# Mutating a minibinder against a DUF1794 domain-containing protein

A tryptophan in a loop of the target, a DUF1794 domain-containing protein from the FCB group, marked the binding site. Around it lay other hydrophobic side chains and several glutamates. All structures and effects reported here are model predictions, plausible but untested by experiment.

Target sequence, possibly one domain of the protein: MKKLLIICILFPFALTGQNTVNADQWIPFNSFFGEWTGQGGGESGIGTYERSYQIILNGKFIEVRNKSTYPPSASNAKGEVHEDLGYISYDRALKKLRLRQFHIEGFVNEYFLDSISPDQKLMVFVTESIENIPSGWKAKETYRILSENELEETFELAEPGKEYAGYSKVLLKRVK

Starting binder, 67 residues: MTEELEKLWEELEKEFKELVKDGDTLFYNRMFKMLYKRFLEDDISAEEMEKEMRDFLEWVKEQMKFR

Backbone model:
């Protein structure tokens, strides 16, 4: 990085010393912290989406809270609220980011960071395993940072030995 | 999809909907729809479709015991 003149960018980091622990592994998530709401859908239909990201346990984890609300429809007369609670951790021995999400259905998606773009604005997490789902099913979670206030989330699922299929895509806007 | 496959699918869908009618259904519904889409694309036989769907529905039924 020849552009240490991005010291002006470092002023925000100095100001965030109260909000983030010194940790290079969290840098890609610096724009995630806070609360988000969005609209989107996929094969599940139109829904509203809420996301929360915060550092917890003395800076050792990022807590992720996800809520999706689907209104009543012909295929689901009661509507549905889907929730999951997740944690991002750093596996120090493997030098890998991991994401574990505990879903309201009782599934546990255990992801690792599979790729990150050079500008760190596109992150792809793929499952190493999914607890309580039939053997061989896989999931992929993709985050695309559009701006400080806009985040795109894509979730995909794959049957054993098959390609990932589009499942949902959500445009999230930061709540002030 | 043939008339035979459409009739079989209607029976399987009815059974699935009954199994999941009482909440927390998002992943089950998505898996069900993914299987349907693949069956449409893959020219699967009625026998093969029924076997795969019966296995899936049995697994769903087992999961419902933990509600």
């Amino acid at each position: 990085m020849k552009k240490l003149l991005i010291i002006c960018i470092l002023f925000p980091f100095a100001l965030t010393g109260q909000n983030t622990v010194n940790a290079d592994q969290w840098i890609p998530f610096n724009s995630f912290f806070g609360e988000w709401t969005g609209q989107g859908g996929g094969e599940s239909g139109i829904g509203t989406y809420e996301r929360s990201y915060q550092i917890i346990l003395n800076g050792k984890f990022i807590e992720v809270r996800n809520k999706s609300t689907y209104p009543p429809s012909a295929s689901n007369a009661k509507g549905e609220v889907h929730e999951d609670l997740g944690y991002i951790s750093y596996d120090r021995a493997l030098k890998k980011l991991r994401l574990r999400q505990f879903h309201i259905e009782g599934f546990v998606n255990e992801y690792f960071l599979d790729s990150i773009s050079p500008d760190q604005k596109l992150m792809v997490f793929v499952t190493e395993s999914i607890e309580n789902i039939p053997s061989g099913w896989k999931a992929k979670e993709t985050y695309r940072i559009l701006s400080e206030n806009e985040l795109e989330e894509t979730f995909e699922l794959a049957e054993p030995g098959k390609e990932y299929a589009g499942y949902s895509k959500v445009l999230l806007k930061r709540v002030k | 999809m043939t008339e035979e496959l459409e009739k079989l699918w209607e029976e399987l869908e009815k059974e699935f909907k009954e199994l999941v009618k009482d909440g927390d259904t998002l992943f089950y519904n998505r898996m069900f729809k993914m299987l349907y889409k693949r069956f449409l694309e893959d020219d699967i036989s009625a026998e093969e479709m029924e076997k795969e769907m019966r296995d899936f529905l049995e697994w769903v039924k087992e999961q419902m015991k933990f509600r």

The binder faced the target mainly with helix 2 and the preceding loop, helped by helix 3. Each variant was built from and compared with the reference, the best design up to that point. Mutations always refer to the binder.

## 1. W59F

Trp59, in helix 3, rested against target Phe107, Ile133 and Pro134. Replacing it with phenylalanine was predicted to be neutral, and the reference stayed as it was. Phe59 reached the same residues, suggesting that a smaller aromatic ring covered this hydrophobic patch adequately.

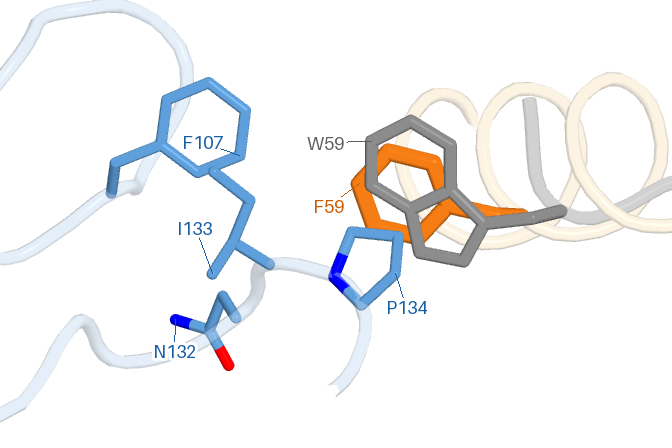
W59F beside target Phe107, Ile133 and Pro134, with the old side chain gray, the new one orange and target residues blue. In every panel, a dashed line is a polar contact in that particular model; a bond that most other predictions lack is treated as absent in the text.

## 2. R30Q, K33V, M34F, L35I

In helix 2, Arg30 grazed target Ser44, Phe155 and Ser168, and Lys33 hydrogen-bonded to the Glu43 backbone. Met34 lay against target Trp137, Leu157, Ala158 and Ala165, while Leu35 brushed Glu159. Together the mutations were predicted to be strongly deleterious. No reliable pose emerged, so the loss could not be traced to any one change.

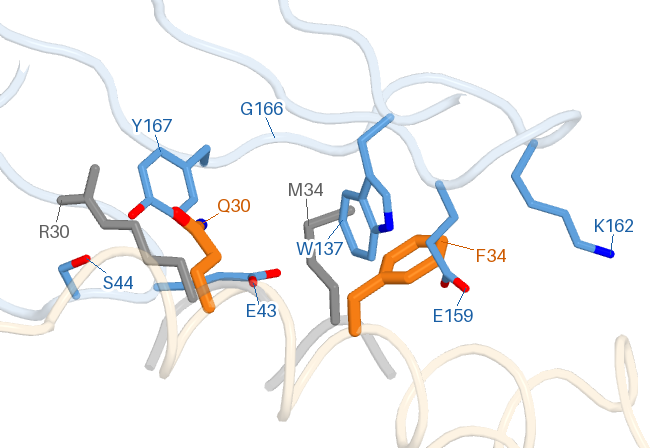
M34F and R30Q, overlaid on the reference pose, near target Glu43, Trp137 and Tyr167.

## 3. F27I, N29E, L35A, R38E

Phe27 sat among target His103, Glu105, Phe107 and Phe155, and Arg38 formed a salt bridge with Glu159. Asn29 and Leu35 made only glancing contact. The variant was a poorer predicted binder. Ile27 touched target Glu105, Phe107 and Tyr167 but not Phe155, and Glu38 placed a negative charge beside Glu159. Either change may have outweighed the gains, which included a salt bridge from binder Asp42 to target Lys162.

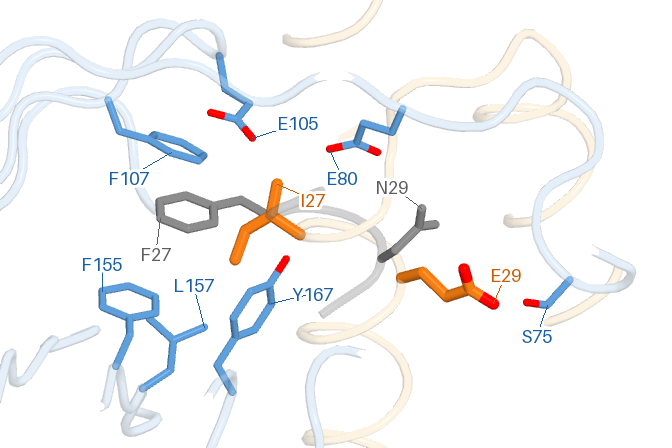
F27I and N29E with target Ser75, Glu105, Phe107 and Phe155.

## 4. D24F

Asp24, in the loop before helix 2, leaned on target Ile104. With phenylalanine there, predicted binding was sharply reduced. The complex could not be modelled with confidence, and the contacts offered no explanation, since an aromatic ring would ordinarily suit an isoleucine neighbor.

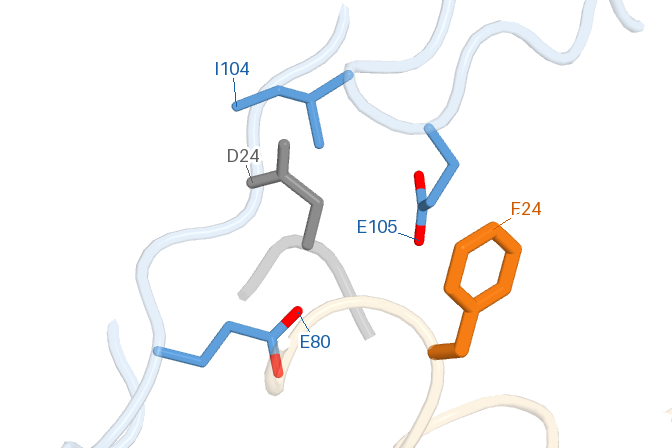
D24F, overlaid on the reference pose, beside target Glu80, Ile104 and Glu105.

## 5. T25S, R30Y, K33P, Q63Y

Thr25 hydrogen-bonded to target Glu80 through both backbone and side chain, and Lys33 bonded to the Glu43 backbone. Arg30 skimmed the Ser44 region of the target, and Gln63 skimmed Asn132. This combination was a much poorer predicted binder and had no dependable pose. Proline, which lacks a backbone NH, may have disrupted helix 2, but its effect was not isolated.

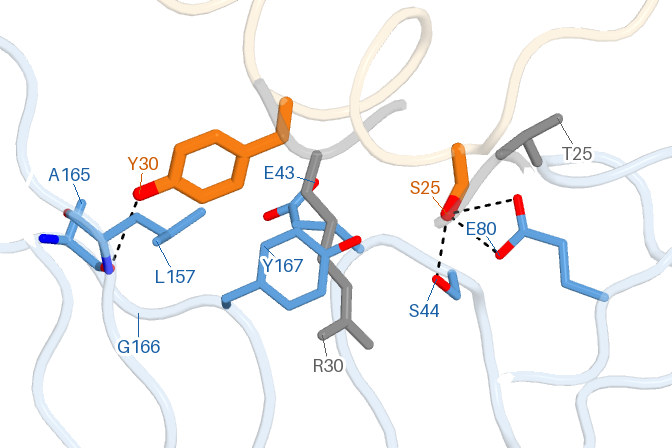
R30Y and T25S near target Glu43, Ser44, Glu80 and Tyr167.

## 6. K17L, T25I, M34H, R38Y

Lys17, in helix 1, had no lasting contact. Thr25 held target Glu80, Met34 lay by Trp137 and Leu157, and Arg38 paired with Glu159. The set was predicted to be deleterious. Leu17 reached target Ser75, while His34 and Tyr38 made new hydrogen bonds. These perhaps failed to make up for the lost salt bridge and the missing hydroxyl at position 25.

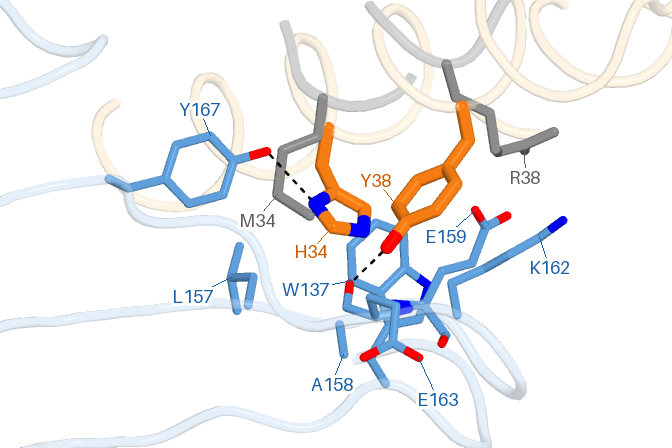
M34H and R38Y among target Trp137, Leu157, Glu159 and Lys162.

## 7. T25N

Thr25, the binder's loop partner for target Glu80, became asparagine. Predicted binding fell steeply, and no trustworthy pose was found. Asparagine can also donate hydrogen bonds, so polarity alone seemed insufficient; threonine's short, branched shape may have mattered.

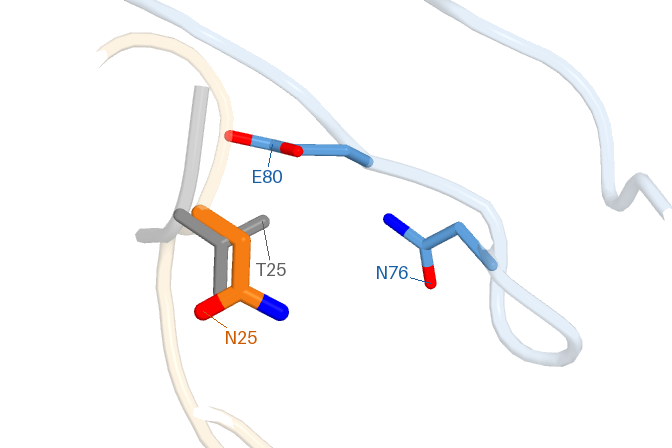
T25N beside target Asn76 and Glu80.

## 8. D24L

Leucine replaced Asp24, the neighbor of target Ile104. The mutation was predicted to be highly deleterious. As with phenylalanine, the binder's placement became uncertain, leaving no contacts from which to infer a cause.

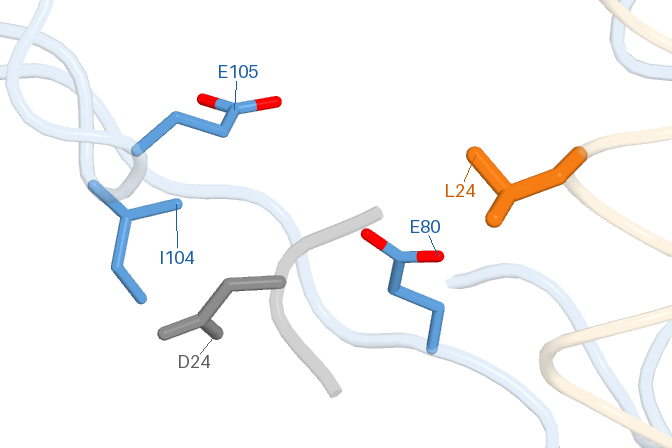
D24L, overlaid on the reference pose, with target Glu80, Ile104 and Glu105.

## 9. K17I

Lys17, which made no persistent contact with the target, became isoleucine. The variant was a better predicted binder and became the reference. Ile17 settled against target Ala74, and binder Asn29 gained a hydrogen bond to Ser75, although binder Lys33 lost its bond to Glu43. A compact hydrophobic side chain probably suited this edge better than a flexible, charged one.

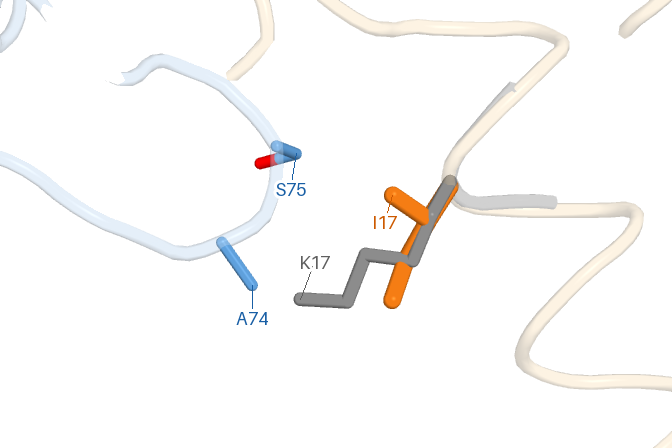
K17I beside target Ala74 and Ser75.

## 10. T25G

Glycine removed the side chain of Thr25, which had hydrogen-bonded to target Glu80. Predicted binding was greatly reduced. The backbone bond to Glu80 survived, but binder Asp24 left target Ile104 and binder Phe27 left His103. Threonine's branched side chain may have steadied a loop that glycine made too flexible.

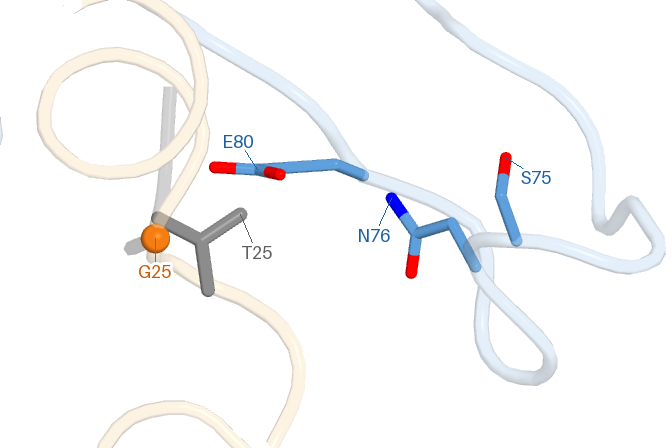
T25G with target Ser75, Asn76 and Glu80.

## 11. D24Y, N29Q, L35M, R67Q

Asp24 touched target Ile104 and now lay close to the like-charged Glu80. Asn29 hydrogen-bonded to target Ser75, Leu35 brushed Glu159, and Arg67 had no steady partner. The combination was predicted to be beneficial, and all four mutations were carried forward.

Tyr24 lay against target Glu80 and Ile104, and Met35 reached Trp137. Gln29 only grazed Ser75, and binder Thr25 lost its side-chain bond to Glu80. Added packing and relief of charge repulsion may have helped, though no mutation could be credited alone. Why tyrosine was accommodated after phenylalanine and leucine had fared badly was unclear; its hydroxyl or the other mutations could have mattered.

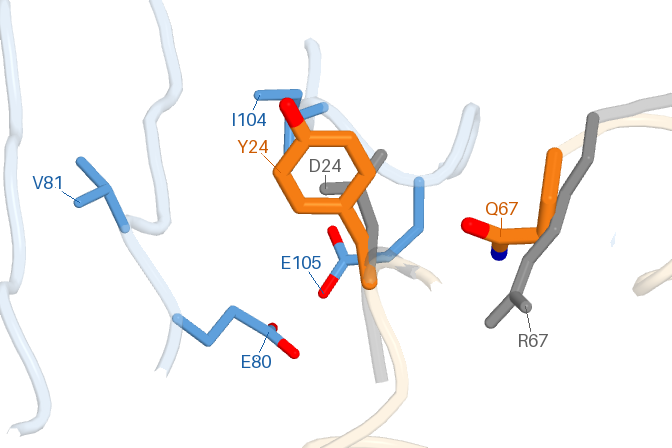
D24Y and R67Q, with target Glu80, Val81, Ile104 and Glu105.

## 12. R30G

Arg30, which in this reference rested on target Glu43, became glycine. Predicted binding was improved, and the variant became the reference. Gly30 itself scarcely met the target, but binder Gly23 and Thr25 gained hydrogen bonds to Lys78, and binder Leu26 reached Ser44. Removing a long side chain probably let the helix and loop seat more closely, despite glycine's low helix propensity.

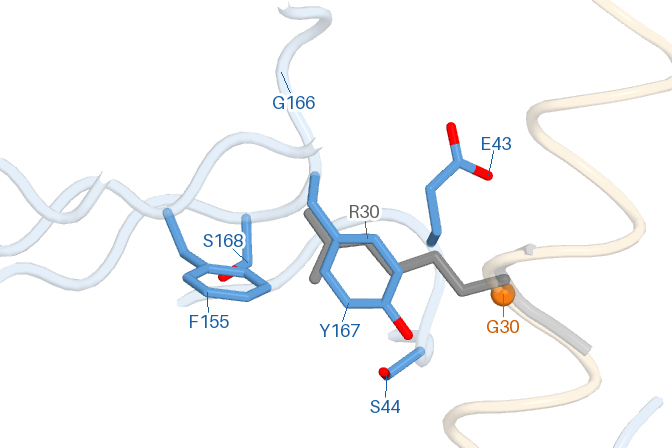
R30G near target Glu43, Ser44, Phe155 and Tyr167.

## 13. Q63F

Gln63, in helix 3, lightly touched target Asn132. Phenylalanine at this position gave a poorer predicted binder. The ring packed against Asn132, but binder Gly23 and Thr25 lost their bonds to target Lys78, and binder Tyr28 moved from Phe107 to Glu105. The added bulk may have shifted the binder at the expense of more useful contacts.

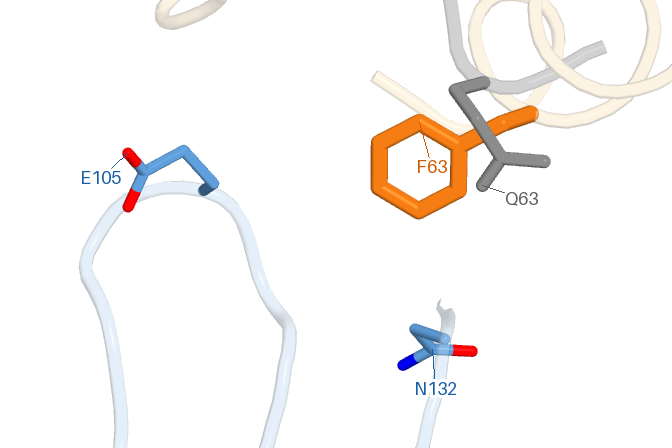
Q63F beside target Glu105 and Asn132.

## 14. L26D

Leu26, at the start of helix 2, nestled among target Ser44, Tyr70, Asn76 and Glu80. Aspartate there was predicted to be deleterious. Asp26 hydrogen-bonded to target Ser44, Tyr70 and Tyr167, but these bonds probably did not repay the loss of hydrophobic packing and the cost of enclosing a charge near Glu80.

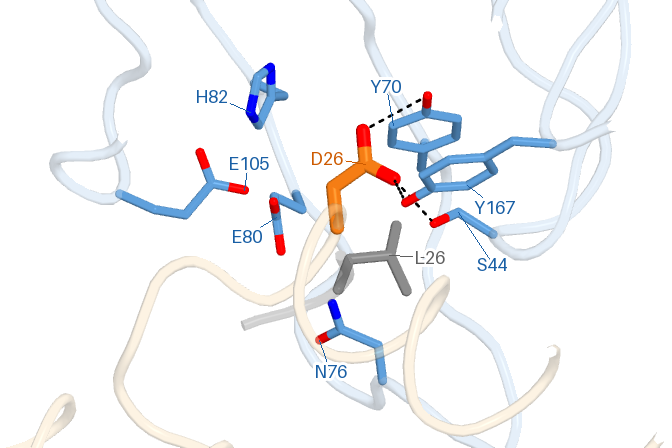
L26D among target Ser44, Tyr70, Glu80 and Tyr167.

## 15. D22N, L26A, G30N, K37R

Asp22 brushed target Lys78, Leu26 filled the space by Tyr70, Gly30 lay lightly against Glu43 and Tyr167, and Lys37 formed a salt bridge with Glu43. With all four changed, predicted binding was reduced. Arg37 kept the bridge and Asn30 bonded to target Ser44 and Tyr167, but Ala26 touched only Glu80, and the binder's bonds to Lys78 disappeared. Less bulk at position 26 and more at 30 may both have contributed.

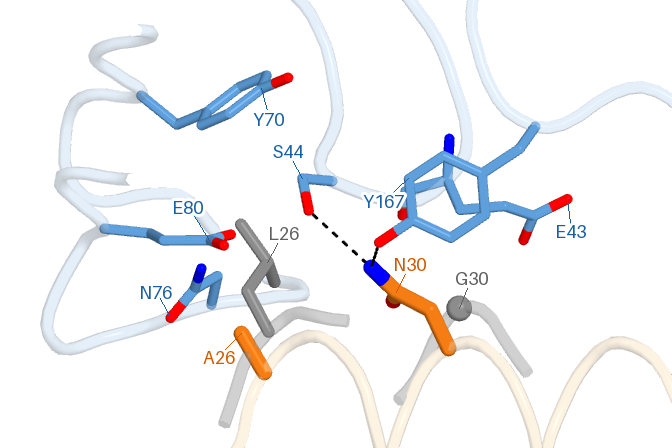
L26A and G30N with target Glu43, Ser44, Tyr70 and Tyr167.

## 16. L26A

Leu26, in contact with target Ser44, Tyr70, Asn76 and Glu80, was shortened to alanine with no other change. This variant was a poorer predicted binder. Ala26 made backbone bonds to Ser44 and Glu80 but packed only against Tyr70, suggesting that leucine's volume was needed to fill the space.

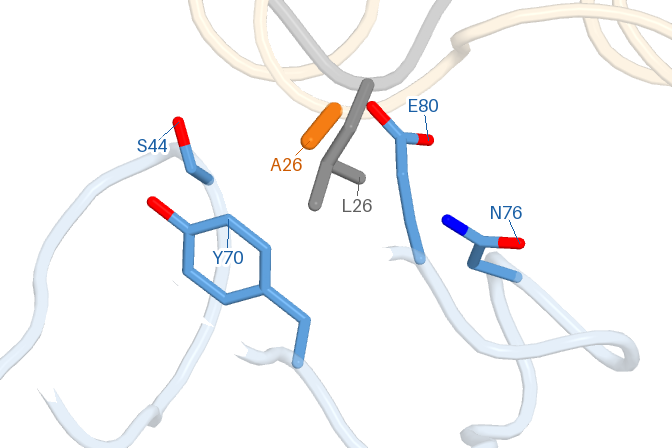
L26A beside target Ser44, Tyr70, Asn76 and Glu80.

## 17. V20T, F27L, K33Y, D42S

Phe27 lay among target Phe107, Phe155, Leu157 and Tyr167. Val20 grazed target Lys78, Lys33 grazed Glu43 and Ser75, and Asp42 had no lasting contact. The mutations were predicted to be strongly deleterious. Leu27 kept Phe107 and Phe155 but exchanged Leu157 and Tyr167 for His103 and Glu105, while binder Leu26 lost packing against Asn76 and Glu80. Removing the aromatic ring was a plausible cause, though it was never tested alone.

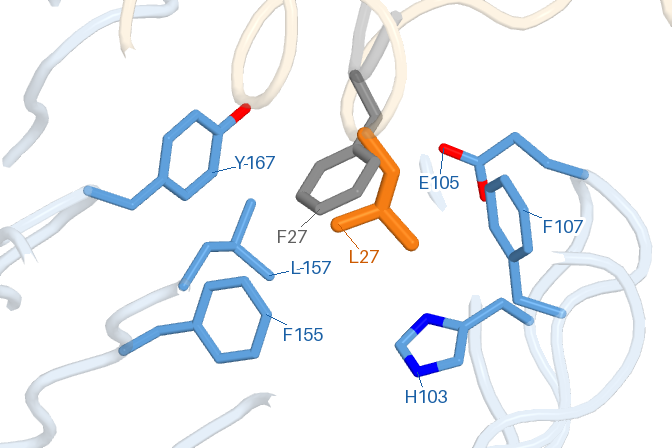
F27L among target Phe107, Phe155, Leu157 and Tyr167.

## The final design

Variant 12 was the best overall, carrying K17I, D24Y, N29Q, R30G, L35M and R67Q. It was a far better predicted binder than the starting design, with a confidently modelled interface.

Final sequence: MTEELEKLWEELEKEFIELVKDGYTLFYQGMFKMMYKRFLEDDISAEEMEKEMRDFLEWVKEQMKFQ

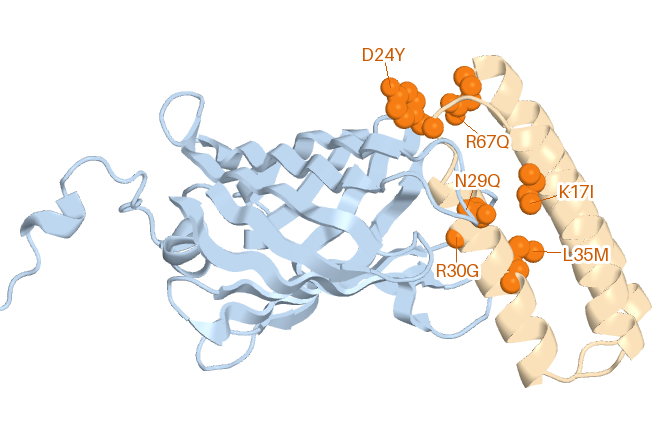
The whole final complex, with the target pale blue, the binder pale orange and side chains that differ from the start as orange spheres.

## What this target wants from a binder

The predictions favored a hydrophobic helix face anchored by a hydrogen-bonded loop. The best-supported binder choices were Thr25, beside target Lys78 and Glu80; Leu26, against Tyr70; glycine rather than arginine at position 30; and isoleucine rather than lysine at 17. At position 59, tryptophan or phenylalanine served target Phe107, Ile133 and Pro134.

Evidence was less direct for aromatic binder Phe27 in the cluster around target Phe155, for Tyr24 over Ile104, and for Met31, Met34 and Met35 along the patch spanning Trp137 and Leu157. Binder Lys37 and Arg38 supplied positive charge for target Glu43 and Glu159.

The predictions disfavored glycine or asparagine at binder position 25, alanine or aspartate at 26, phenylalanine at 63, and phenylalanine or leucine at 24 in the starting design. New hydrogen bonds did not by themselves improve predicted binding, particularly where they displaced hydrophobic packing.